User: How does a small protein grip a surface made mostly of loops, where charged side chains sit among exposed aromatic ones? The target is peptide methionine sulfoxide reductase MsrB, and the binder has 73 residues.

Target: MQKVVKSNDEWRKALTPEQYEITRQKGTERPFSGKYYDWKEKGIYRCVGCGNPLFSSKTKYDSGSGWPSYYAPYSEESVSEASDNSHDMVRTEVMCQRCGAHLGHVFKDGPPPTGLRYCINSLALQFASANDKESG

Starting binder: QNENEFLTYQKRVDKKDMKKESEKIWDFIEENLKPKEVFLDDPYDGKTRSFELYLVIAAKYEKKAKKLGFERV

Predicted structure:
């Protein structure tokens, strides 16, 4: 898979300030404020920066947390993971595998079949509907 | 205790209260945010009717965190 590498200035021009804060500065959106935490449409969630497919609506579920939640990534090329041991907490950061955008974290408290909860910022995502007749 | 040291605070929040409680917590974060001081995390186990919320913040904010119902871990 070919990676996408841009300078900080290029990312600032390609993203809104809020998207940049989340994806390039590891920010977290306010819960219950994002576009996708209660989104129900069928389709694919892509990286807002590079378009890499990250999650399918098939794995999305309502965690009640206020952030979009998925029990699996779209494919083995979708995300990468890194340990985050700061502040005496063990967390696993989730990033876009193609461009390195910060997406959120993954936890082991999710539903079957995986037992995983990918807790993702809406601002890192761009939804593509399965029923979009004008995507081409 | 170094007042700039980041400490972890925990609060249990019932699922039904999550939106209301998260609004209060996030208002506090946005009102008091400085570089290096804040994130909120929310592990969910799927079985319970509550969340364990974690606030990692500089120790100088401990009094305010406790007013919001957090306890130091």
């Amino acid at each position: 898979m070919q990676k996408v590498v841009k300078s900080n200035d290029e990312w600032r021009k390609a993203l809104t300030p809020e998207q940049y804060e989340i994806t390039r500065q590891k920010g977290t959106e306010r819960p219950f404020s994002g576009k996708y935490y209660d989104w129900k449409e069928k389709g694919i969630y892509r990286c807002v920066g590079c378009g890499n497919p990250l999650f399918s609506s098939k794995t999305k579920y309502d965690s009640g947390s206020g952030w979009p939640s998925y029990y699996a990534p779209y494919s083995e090329e979708s995300v990468s993971e890194a340990s985050d041991n700061s502040h005496d907490m063990v967390r696993t950061e989730v990033m876009c595998q193609r461009c390195g955008a910060h997406l959120g974290h993954v936890f082991k408290d999710g539903p079957p079949p995986t037992g995983l909860r990918y807790c993702i910022n809406s601002l890192a995502l761009q939804f593509a509907s399965a029923n979009d007749k004008e995507s081409g | 205790q170094n007042e700039n040291e980041f400490l972890t605070y925990q609060k249990r929040v019932d699922k039904k209260d999550m939106k209301k409680e998260s609004e209060k917590i996030w208002d506090f974060i946005e009102e008091n945010l400085k570089p290096k001081e804040v994130f909120l995390d929310d592990p969910y186990d799927g079985k319970t009717r509550s969340f364990e919320l974690y606030l990692v913040i500089a120790a100088k904010y401990e009094k305010k965190a406790k007013k919001l119902g957090f306890e130091r871990v």

Model: It needs to cover nonpolar patches while giving partners to any polar groups it buries. All structures and binding effects here are computed predictions, with no measurements behind them. Each mutant is compared with the parent, the best design so far, and residues are the binder's unless I assign them to the target.

User: Is complex formation favoured or disfavoured by F6P?

Model: Neither, by prediction, so the parent stays. Phe6, in the first strand, rests on target His87. Proline gives that up while Tyr44 gains contact with target Asp109, suggesting that the ring is dispensable.

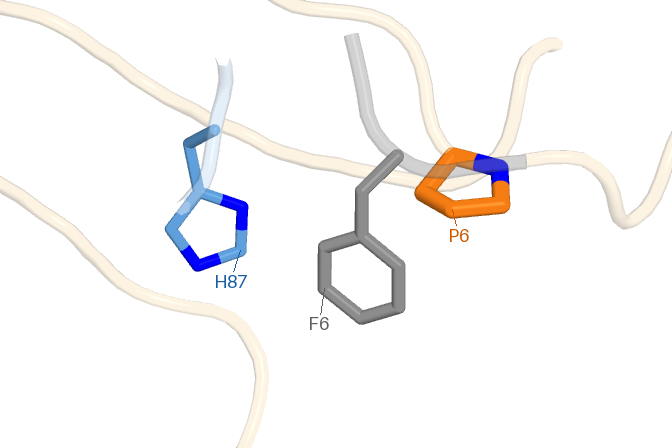
F6P beside target His87, with the old side chain gray, the new one orange and target residues blue. Throughout, dashed lines are the polar contacts of just the one model drawn; only those that persist from model to model count as bonds in the text.

User: Is the G46K mutant an upgrade or a downgrade?

Model: A predicted upgrade, and the new parent. The loop glycine only grazes target Asp109, whereas lysine lies against it and hydrogen-bonds to the target's Gly110 backbone. Its reach and positive charge plausibly suit this acidic spot.

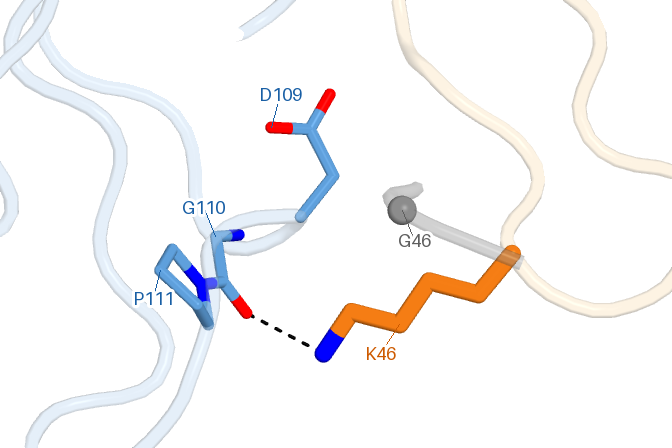
G46K with target Asp109, Gly110 and Pro111.

User: Is E23L with L40W an upgrade?

Model: Yes, a predicted upgrade, and both carry forward. In the second strand, Trp40 meets target Trp67, which leucine misses, and forms a backbone hydrogen bond to target Arg91. In the first helix, Leu23 loses glutamate's backbone bond to target Arg30. Aromatic packing may explain the gain, but neither replacement is isolated.

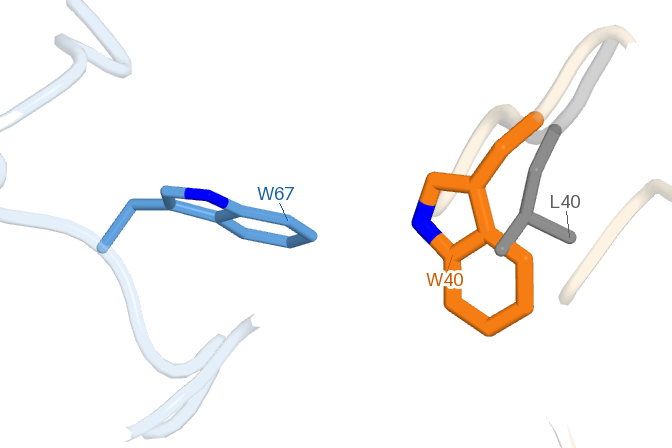
L40W with target Trp67.

User: Does D42V favour or disfavour the complex?

Model: It is predicted to disfavour it, and is dropped. Valine keeps the backbone hydrogen bond to target Arg117 and touches target Trp67, but forfeits aspartate's salt bridge to that arginine. Trp26 also leaves target Trp67. Either loss may matter in this parent.

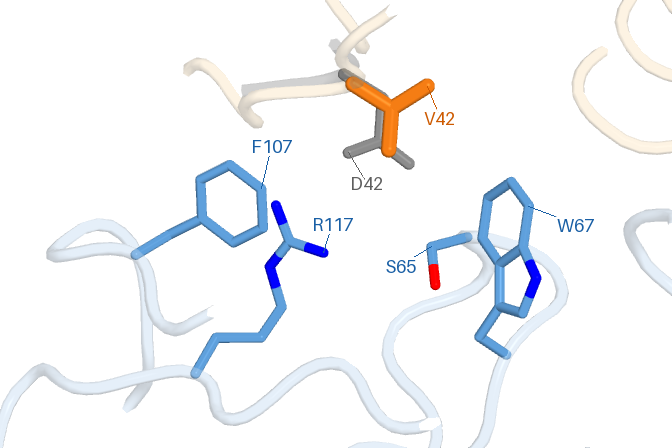
D42V with target Ser65, Trp67, Phe107 and Arg117.

User: Upgrade or downgrade for E31K, D41Y and P43L together?

Model: A computed upgrade, giving a new parent. Tyr41 keeps aspartate's contact with target Arg91 and trades target Met89 for Val90 and Phe107. Leu43 settles against target Phe107 and Asp109, where proline makes little contact. Position 31 has no steady partner either way. Covering the target's phenylalanine probably helps, though the credit cannot be divided.

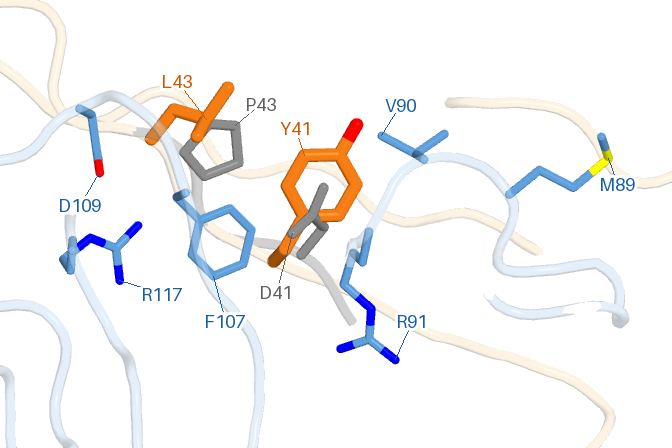
D41Y and P43L with target Met89, Val90, Arg91, Phe107, Asp109 and Arg117.

User: Do L23Y, D27K and D42Y make an upgrade?

Model: No, a large predicted downgrade, with no reliable pose. The parent's Asp27 and Asp42 form salt bridges with target Arg30 and Arg117, and Leu23 rests on target Arg30 and Pro31. Removing both acids and putting lysine near an arginine could be responsible, as could the bulky tyrosines.

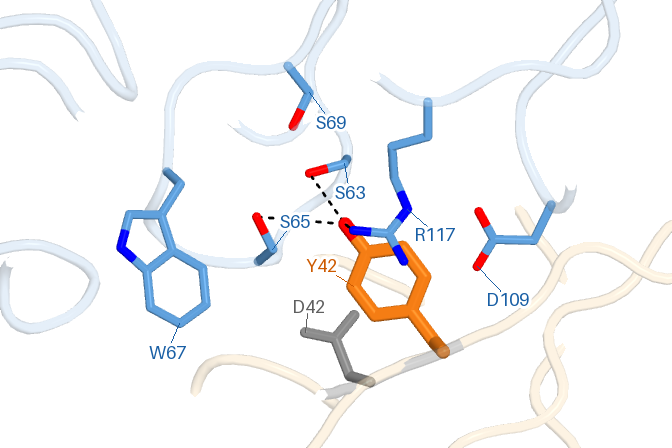
D42Y with target Ser65, Trp67, Asp109 and Arg117.

User: Is association favoured by S22I, L23D and F51Y?

Model: It is disfavoured in the model. Ile22 keeps serine's contacts, Asp23 swaps packing for a salt bridge to target Arg30, and Tyr51, in the third strand, hydrogen-bonds to the target's Ser63 backbone. However, Trp26 leaves target Thr28 and Glu29, and Trp40 leaves target Pro31. The polar gains may not repay that lost packing.

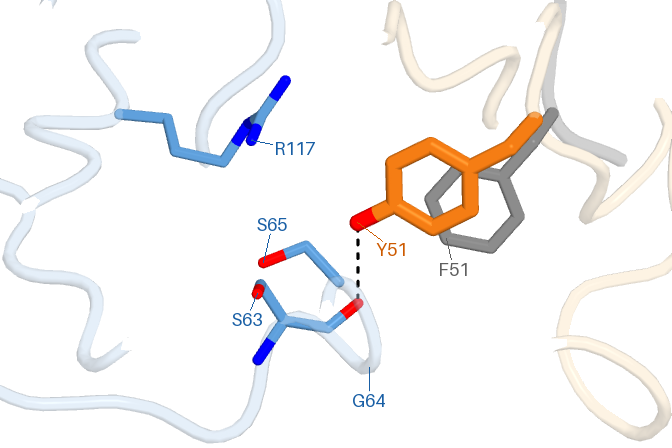
F51Y with target Ser63, Gly64 and Ser65.

User: Which way does the mutant with F39Y, L43F and F51L go?

Model: Toward weaker predicted binding. Tyr39 adds a hydrogen bond to target His87 but leaves target Arg91, Phe43 misses target Phe107, and Leu51 only brushes target Gly64, which Phe51 covers. The thinner packing may outweigh the new bond.

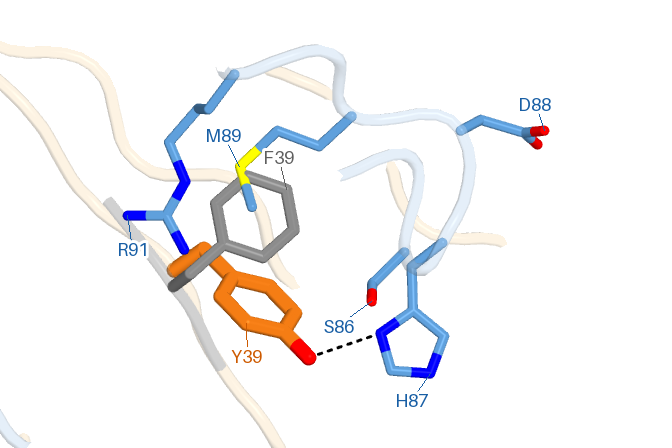
F39Y with target Ser86, His87, Met89 and Arg91.

User: Is the combination of D27Q, L43K and F51N an upgrade?

Model: No, a steep predicted downgrade, too uncertain in pose to show contacts. It removes a salt bridge to target Arg30 and puts polar groups where nonpolar ones cover target Phe107 and Gly64. Any of these could contribute.

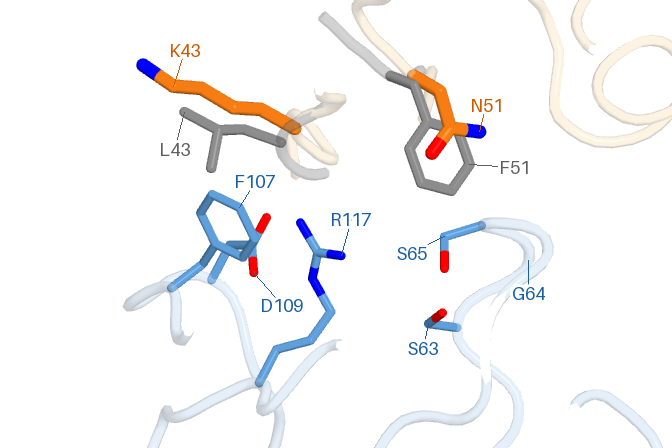
L43K and F51N with target Gly64, Phe107 and Asp109.

User: Do F6G, L23V and Y41M favour or disfavour binding?

Model: Neither; predicted binding is about the same, and the parent stays. Phe6 has no steady contact to lose here, and Val23 trades packing for a backbone bond to target Arg30. Met41 still covers target Arg91 and Phe107, so a flexible hydrophobic chain seems able to stand in for the ring.

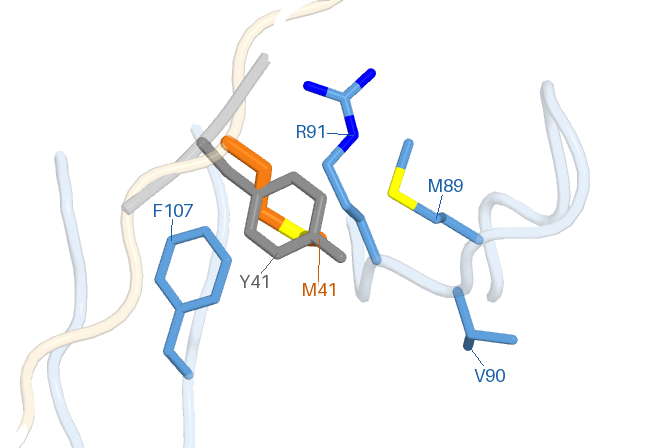
Y41M with target Met89, Arg91 and Phe107.

User: Is K15E with D42V an upgrade or a downgrade?

Model: A sideways move by prediction, so it is not adopted. Position 15, in the first helix, loses only a glancing touch on target Gly64. Val42 keeps the backbone bond to target Arg117 and sheds the salt bridge, but also removes a negative charge near target Asp109 in this parent. Those effects may cancel.

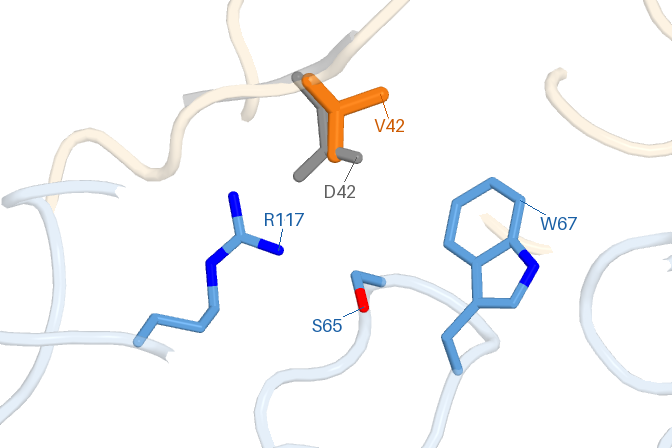
D42V with target Ser65, Trp67 and Arg117.

User: Do L23M, F39Q and L43K improve on the parent?

Model: No, predicted binding is far worse. Met23 only skims target Arg30 and Pro31. Gln39 bonds to the target's Val90 backbone but leaves target His87, and Lys43 abandons target Phe107 while scarcely reaching target Asp109. Lost nonpolar contact is a plausible cause.

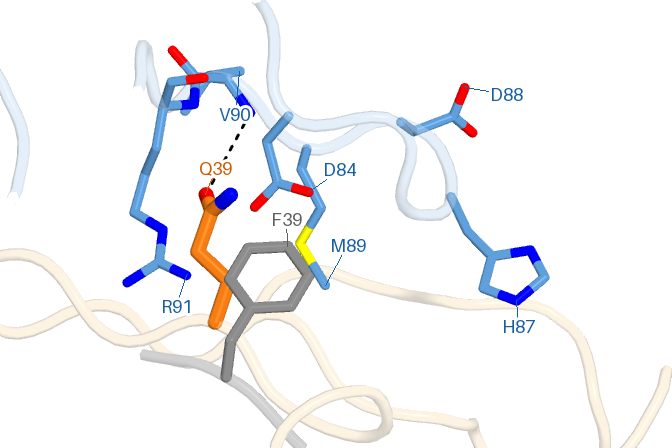
F39Q with target His87, Met89, Val90 and Arg91.

User: Is the complex favoured by W26R, L43W and F51W?

Model: It is strongly disfavoured in the prediction, and no trustworthy pose emerges. The parent's Trp26 spans target Thr28 through Pro31. Arginine there might repel target Arg30, and the new tryptophans might crowd their sites.

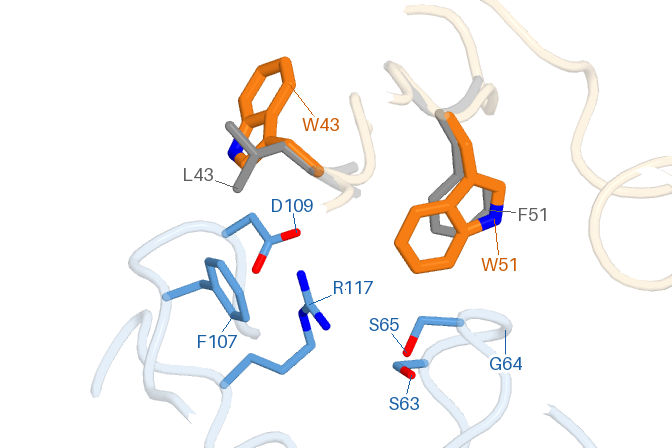
L43W and F51W laid onto the parent's pose, with target Gly64, Ser65, Phe107 and Asp109.

User: Upgrade or downgrade for W40F?

Model: Neither, as modelled, so the parent stands. The smaller ring loses target Pro31 and barely reaches target Trp67, while Glu30 regains a salt bridge to target Arg30, perhaps compensating.

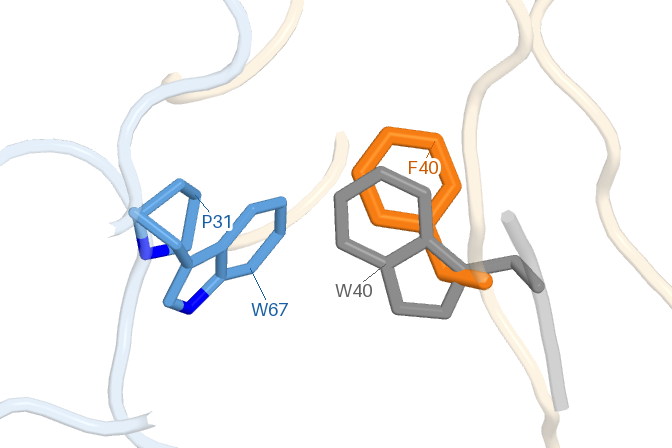
W40F with target Pro31 and Trp67.

User: Is F6Y with L23F an upgrade?

Model: No, a predicted downgrade. Tyr6 picks up target His87, and Phe23 keeps target Arg30 while exchanging target Pro31 for Phe32. These contacts do not clearly explain the decline.

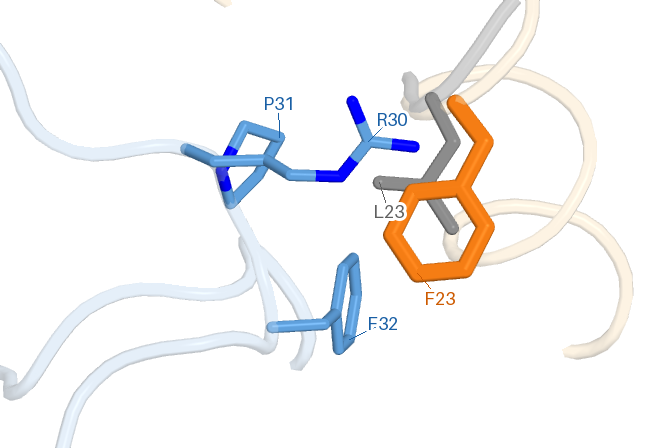
L23F with target Arg30, Pro31 and Phe32.

User: Do M18V, L43R and Y44R favour or disfavour the complex?

Model: They are predicted to disfavour it heavily. Position 18 stays marginal, Arg43 loses target Phe107, and Arg44 gives up a backbone bond to target Asp109 for a bond to the target's Ser63 backbone. Lost packing and added positive charge near target Arg117 may both hurt.

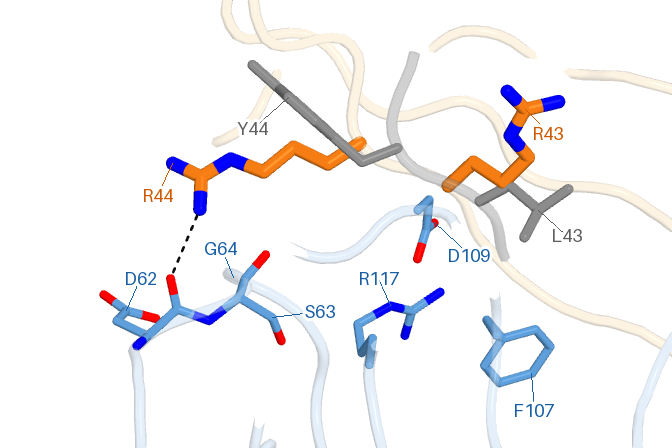
L43R and Y44R with target Ser63, Phe107, Asp109 and Arg117.

User: Are W40F, D42V and K64E an upgrade or a downgrade?

Model: A predicted upgrade, and all are kept. Phe40 sits on target Trp67. Val42 retains the backbone bond to target Arg117, losing both the salt bridge and the like-charge encounter with target Asp109. Lys46 regains its bond to target Gly110, while position 64, in the second helix, makes no steady contact. Neither W40F nor D42V helps alone, so the gain may reflect their pairing or an indirect effect of Glu64.

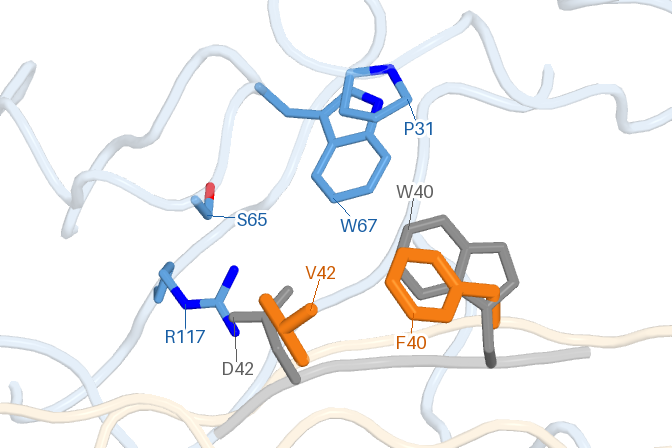
W40F and D42V with target Pro31, Ser65, Trp67 and Arg117.

User: Which design is best overall?

Model: That one, with a confidently modelled interface and far better predicted binding than the start. It carries E23L, E31K, L40F, D41Y, D42V, P43L, G46K and K64E.

Final binder: QNENEFLTYQKRVDKKDMKKESLKIWDFIEKNLKPKEVFFYVLYDKKTRSFELYLVIAAKYEKEAKKLGFERV

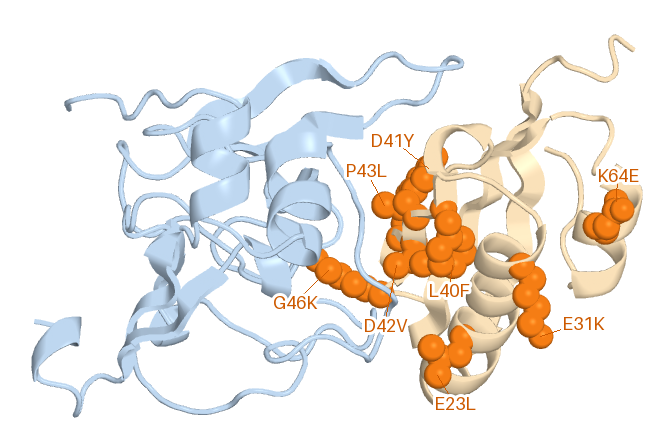
The final complex, with the target pale blue, the binder pale orange and side chains that differ from the start as orange spheres.

User: What does this target want from a binder?

Model: The predictions favour a largely hydrophobic second strand, held by backbone bonds from positions 42 and 44 to target Arg117 and Asp109. It presents Phe39 to target His87 and Met89, an aromatic at 40 to target Trp67, and tyrosine or perhaps methionine at 41, along with Leu43, to target Phe107. Whether 42 benefits from an acid depends on its context.

Around that strand, they favour Lys46 reaching the target's Gly110 backbone and Phe51 over target Gly64 and Ser65. On the helix, Leu23 and Trp26 cover target Arg30 and Pro31, while acids at 27 and 30 pair with that arginine.

The replacements to avoid are positive or aromatic residues at 43, loss of Asp27 or Trp26, and polar contacts bought at the expense of packing. These warnings come from combined replacements, so the blame on any single one remains an inference.